# Fitting a minibinder to the loops and charges of Glr2425

This site on the Glr2425 protein mixes charged side chains, exposed backbone and small hydrophobic patches. A binder has to cover the nonpolar parts while giving polar groups a substitute for the water they lose.

Target sequence: MTLAVGDIVIARFPEQDPQGHEQEGLRPAVVVGNPEALGKPRFAITVVIPLTSYRSQSWVEASPALYPRLKAGEGLLPQESVALLEQIRALDRSRVVRYLGTLTPRQYKALRSGLKRLLSG

Starting minibinder, 69 residues: MDLDKYVNPNDPEEDKAEIRLSMAVKIFFSGTPEERAEAQEVMDAIFAEFPELREGFLHFYERRKGQAQ

Modelled complex:
């Protein structure tokens, strides 16, 4: 299955050694980068942002541009979720377990805007 | 067919329509022939009312179509 920017997937995030605050384990994620758009990649890598459940966390409300919310149903997510833009990372395509759905351009807009600010200054 | 499963009634109408579209496209490719026909009618009605949603969903629709083939 070919992945595209805006896709919501379930992926296995590897354990970190040493441990830190990076998301690990089986998590939903948004595909935010397609290396093929820039050339011919050597390996099947996708660039993703992990999602966590929204539970009215104060740190989400304090920094909404860094932690945009996604509604239930967007990308066919079963529950309201938060994108952790600061945890953008590469994953080998083989770690993608399942495709759920795709965000529309309007639904993806906050992620696009936040990533542009995060990565471009 | 529960197009409103994830719809928040307090959302703007265009946002509600987008969520309905996502569900309709899923049902179109995973449902019975009757469900597929109903999903097509729903998609057509949404695109008629909110034509601006069509472009965003064409890419998604074609991707799911390719996955079903």
């Amino acid at each position: 299955m070919t992945l595209a920017v805006g896709d919501i997937v379930i992926a296995r995030f590897p354990e970190q050694d040493p441990q830190g605050h990076e998301q690990e384990g089986l998590r939903p994620a948004v595909v935010v980068g397609n290396p093929e758009a820039l050339g011919k990649p050597r390996f099947a890598i996708t660039v993703v942002i992990p999602l966590t459940s929204y539970r009215s966390q104060s740190w989400v409300e304090a920094s909404p541009a860094l932690y945009p919310r996604l509604k239930a149903g967007e990308g066919l997510l079963p529950q309201e979720s938060v994108a952790l833009l600061e945890q953008i990372r590469a994953l080998d395509r083989s770690r993608v377990v399942r495709y759920l759905g795709t965000l529309t351009p309007r639904q993806y807009k906050a992620l696009r805007s936040g990533l542009k600010r995060l990565l471009s200054g | 067919m529960d197009l409103d499963k994830y719809v928040n009634p307090n959302d703007p109408e265009e946002d509600k329509a987008e969520i309905r579209l996502s569900m309709a496209v899923k049902i179109f490719f995973s449902g019975t022939p009757e469900e597929r026909a109903e999903a097509q009618e729903v998609m057509d009605a949404i695109f008629a009312e909110f034509p601006e949603l069509r472009e965003g969903f064409l890419h998604f629709y074609e991707r799911r179509k390719g996955q079903a083939q």

All structures and outcomes here are computed predictions, untested by experiment. Target residues are labelled as such; all others, and all swaps, belong to the binder.

## The third helix and its neighbours

The complex with the first candidate, S22W+R63T, is likely looser than with the starting design. The swaps add bulk to helix 1 and remove a positive charge from helix 3. Neither design can be placed reliably on the target, so contacts offer no explanation.

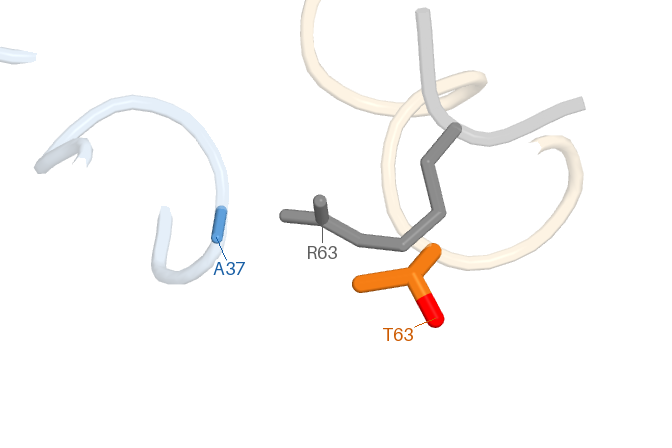
R63T near target A37, with the old binder overlaid on the new pose, the old side chain gray, the new one orange and the target blue. These views use one predicted model apiece and draw its polar contacts as dashes; the text counts only contacts that most of the models share.

According to the prediction, F60Q+R63N makes the binder worse at holding the target. Helix 3 trades an aromatic ring and a charge for neutral amides. The binding geometry is again uncertain, and the starting design remains the current lead.

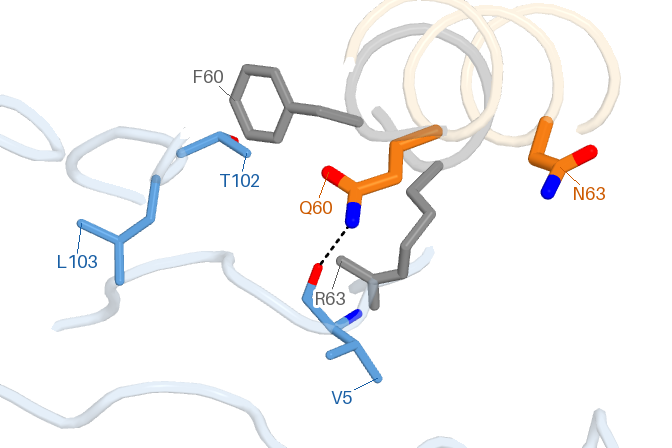
F60Q+R63N near target V5, T102 and L103, with the old binder overlaid on the new pose.

The predicted effect of F47L+G66A is much stronger binding, and this candidate becomes the current lead. The model now settles on a defined complex, although L47 makes no lasting target contact and A66 only grazes target T2. Alanine may steady helix 3, or leucine may improve packing around helix 2, but their contributions cannot be separated.

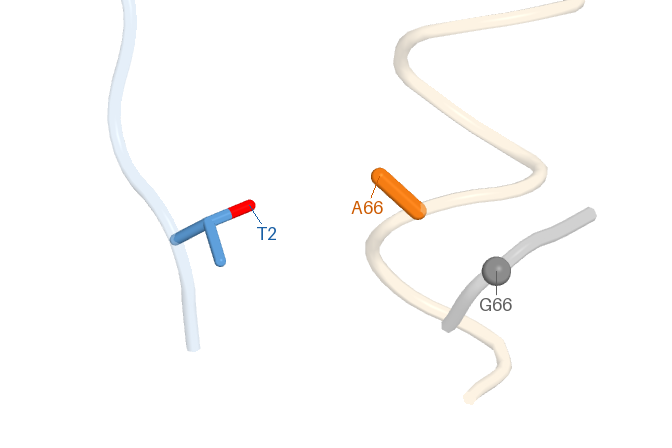
G66A beside target T2.

## Polar contacts along the first and third helices

The D15S+Q67S variant is predicted to bind more weakly than the current lead. S15 cannot maintain the salt bridges from D15 to target K71 and R106. S67 rests against target M1 and Y99 but lacks glutamine's hydrogen bond to the target T2 backbone. Lost charge pairing is a plausible cause, though it is not isolated here.

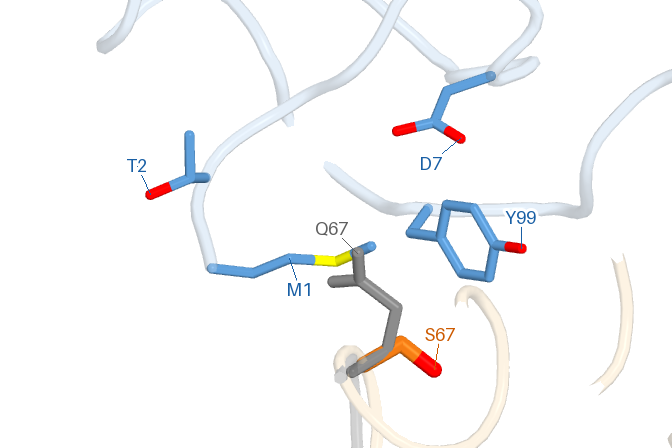
Q67S among target M1, T2, D7 and Y99.

With R63N alone, the complex is likely far looser. R63 forms a salt bridge with target D7, lies against target A4 and T102, and hydrogen-bonds to the target T2 backbone. Asparagine keeps that hydrogen bond but loses the salt bridge and packs against target Y99 instead, suggesting that arginine's charge and reach are what matter.

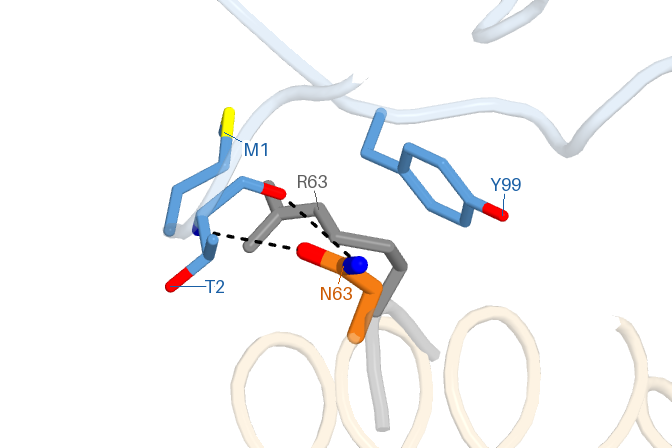
R63N near target M1, T2 and Y99, with the old binder overlaid on the new pose.

I19G is predicted to make the binder much worse at holding the target. Isoleucine covers target G73, whereas glycine makes no stable contact, and Y6 also loses its packing against target A72 and G73. Glycine probably both leaves a gap over this loop and makes helix 1 more flexible.

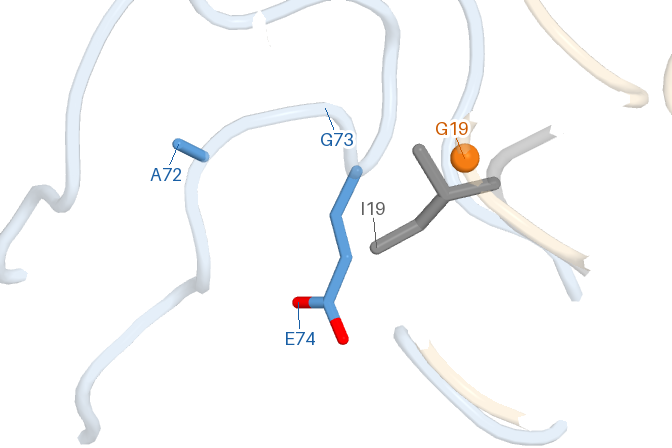
I19G opposite target A72, G73 and E74.

The expected effect of E14Q+R64F is far weaker binding. In the current lead, E14 lies against target R106, while R64 touches target Y99 and hydrogen-bonds to the target L100 backbone. The candidate has no dependable placement. Removing an acid beside arginine, or introducing a rigid ring at position 64, could be responsible.

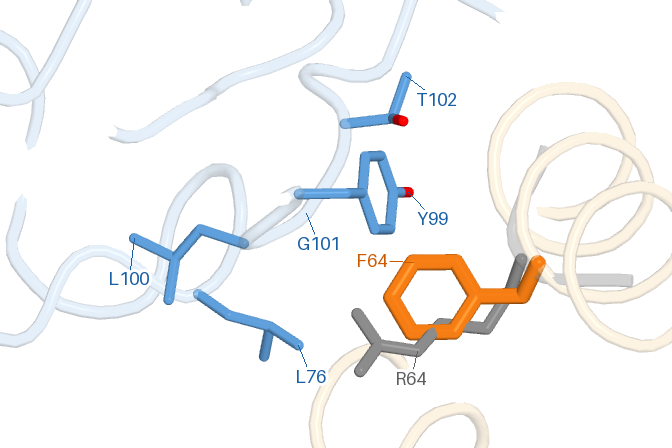
R64F near target L76, Y99 and L100, with the variant overlaid on the earlier design's pose.

The D15Y+E18D variant is expected to bind far more weakly than the current lead. D15 pairs with target K71 and R106, and E18 pairs with target R106 while hydrogen-bonding to target T104 and Q107. Tyrosine removes a charge and aspartate shortens the other acid, which may break this network, although the new contacts are too uncertain to read.

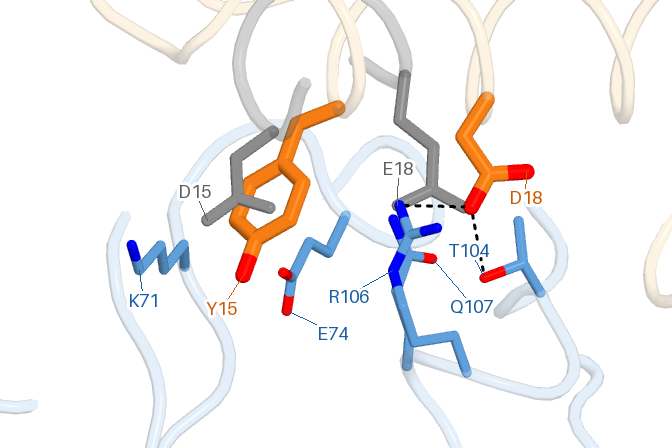
D15Y+E18D with target K71, E74, T104, R106 and Q107.

## Around the rim of the interface

The complex bearing M23I+A37E is likely about as tight as with the current lead. Methionine and isoleucine at position 23 both merely brush target L76, and position 37 has no persistent contact either way. These swaps seem to change little that the target senses, and neither is kept.

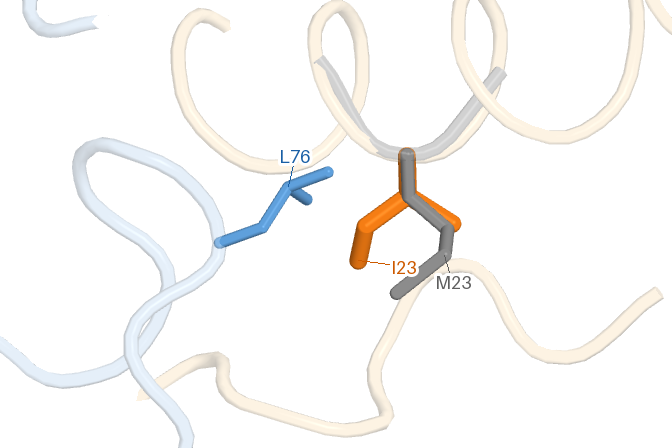
M23I beside target L76.

According to the prediction, Q67L loosens the binder's hold. Leucine keeps the contact with target Y99 and adds target M1, but its side chain cannot hydrogen-bond to the target T2 backbone. H59 also slips off target P105. A purely nonpolar group may be a poor neighbour for that exposed backbone.

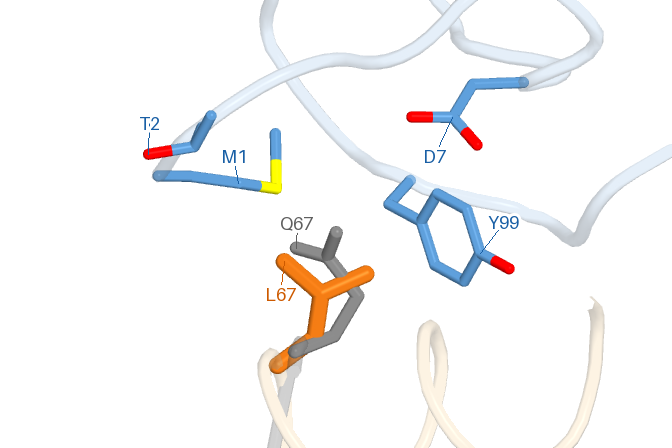
Q67L among target M1, T2, D7 and Y99.

The predicted effect of D11Y+G56Y is that binding gets much weaker. Y11 still touches target K71, without the salt bridge. Where G56 hardly met the target, Y56 packs along target T102, L103 and T104 and gains a backbone hydrogen bond. However, H59 changes partners, and E18 and F60 each lose some packing. The lost charge, crowding by the new ring, or both may outweigh the added contacts.

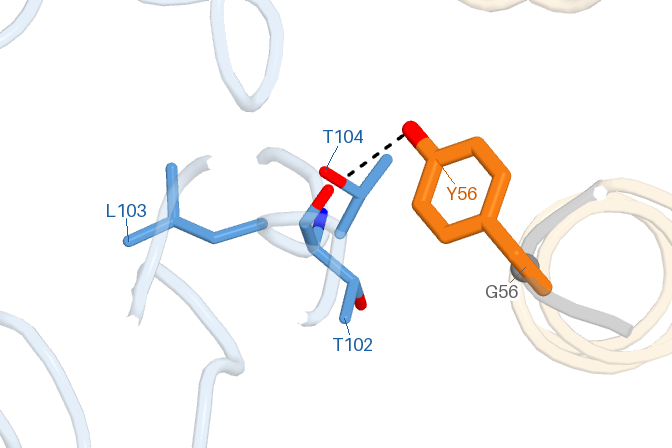
G56Y against target T102, L103 and T104, with the old binder overlaid on the new pose.

The Y6W+D11E variant is predicted to show far weaker binding than the current lead. Tryptophan retains tyrosine's contacts with target A72, G73 and P78 and adds target L76, while glutamate preserves the salt bridge to target K71. The contacts do not explain this result.

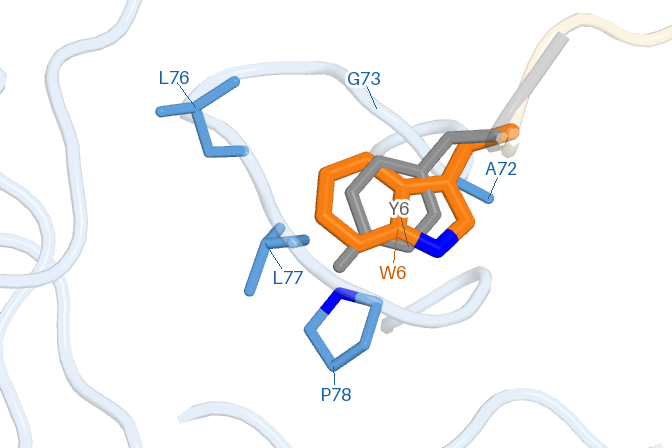
Y6W beside target A72, G73, L76, L77 and P78.

## The surface around target L76

With S30T+R64M, the complex is likely tighter, and both swaps join F47L+G66A in the current lead. M64 stays against target Y99 while giving up arginine's hydrogen bond to the target L100 backbone. Elsewhere, E18 gains packing against target R106, and I19 against target E74. Flexible, nonpolar methionine may suit its aromatic neighbour, though position 30, which stays off the target, could help indirectly.

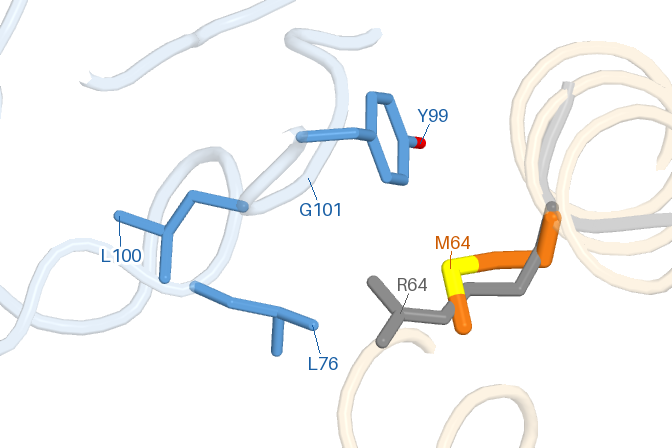
R64M near target L76, Y99, L100 and G101.

F60V is predicted to make the binder better at holding the target, and it is carried forward. Phenylalanine presses against target L76, G101 and T102, whereas valine only skims target T102 and T104. M64 now reaches target L76, so the smaller side chain may let its neighbour settle more comfortably.

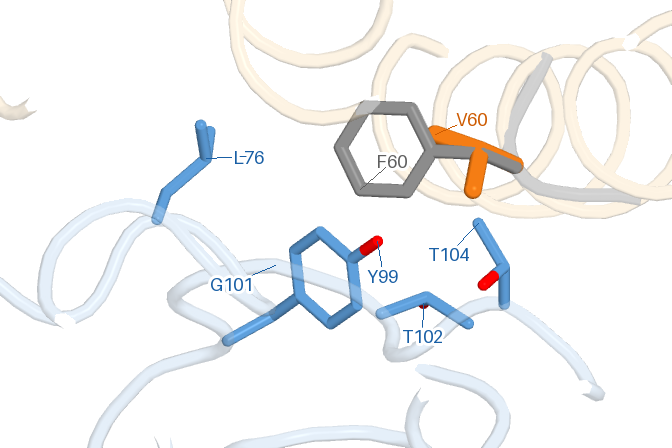
F60V with target L76, Y99, G101, T102 and T104.

Y6F+Q67S is predicted to leave binding neither stronger nor weaker, and the current lead stands. F6 covers target A72, G73 and P78 just as tyrosine does, suggesting the hydroxyl is dispensable. S67 again loses the hydrogen bond to target T2 while touching target M1 and Y99. Either a small polar residue is tolerable there, or F6 offsets its cost.

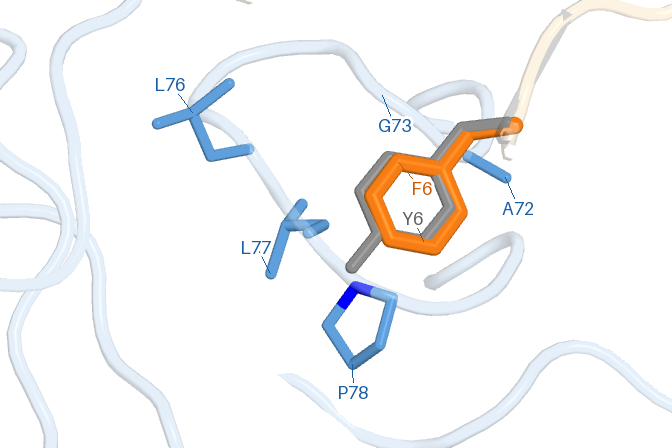
Y6F beside target A72, G73, L76, L77 and P78.

The E18Y+M23K variant is expected to bind far more weakly than the current lead, and it has no reliable docked arrangement. Tyrosine replaces the acid linking target T104, R106 and Q107, while lysine brings a charge to a position near hydrophobic target L76. Either mismatch could contribute.

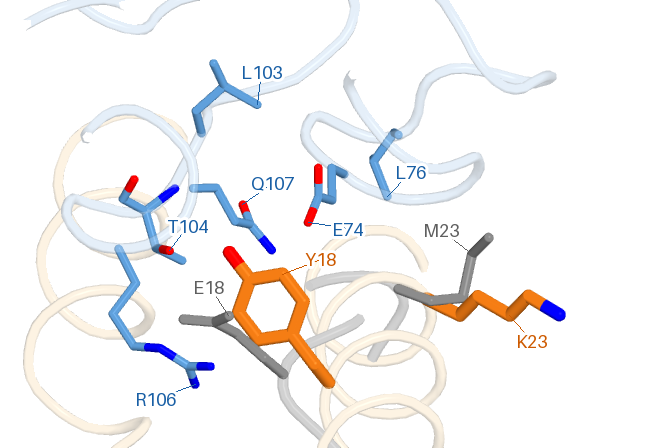
E18Y+M23K near target L76, T104, R106 and Q107, with the variant overlaid on the earlier design's pose.

## The interface as a whole

The best design overall carries S30T+F47L+F60V+R64M+G66A and is predicted to bind far better than the start, with a confidently modelled interface.

Final sequence: MDLDKYVNPNDPEEDKAEIRLSMAVKIFFTGTPEERAEAQEVMDAILAEFPELREGFLHVYERMKAQAQ

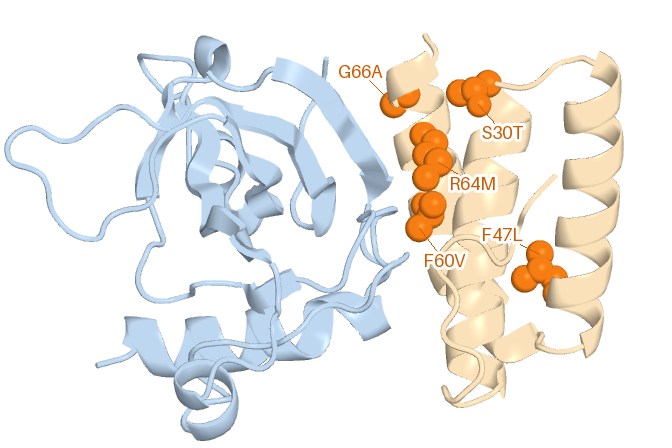
The final complex, with the target pale blue, the binder pale orange and side chains that differ from the start as orange spheres.

The predictions favor an acidic face on helix 1, where E14, D15 and E18 meet the positive patch of target K71 and R106, and E18 also reaches target T104 and Q107. On helix 3, they favor a long, positive R63 opposite target D7, and polar Q67 over leucine beside the target T2 backbone.

For packing, they favor I19 over target G73, a tyrosine or phenylalanine at position 6 along the same loop, and flexible M64 against target L76 and Y99, with valine rather than phenylalanine at position 60. Single swaps support the choices at 19, 60, 63 and 67; the others rest on paired swaps and contacts. L47 and A66 are worth keeping together despite scarcely touching the target.

The predictions argue against stripping the acids from helix 1, replacing R63 with a short neutral residue, or putting glycine at 19. They also give no support to adding bulk just to gain contacts, since the candidates with W6 or Y56 touch more of the target at those positions yet are expected to bind much more weakly.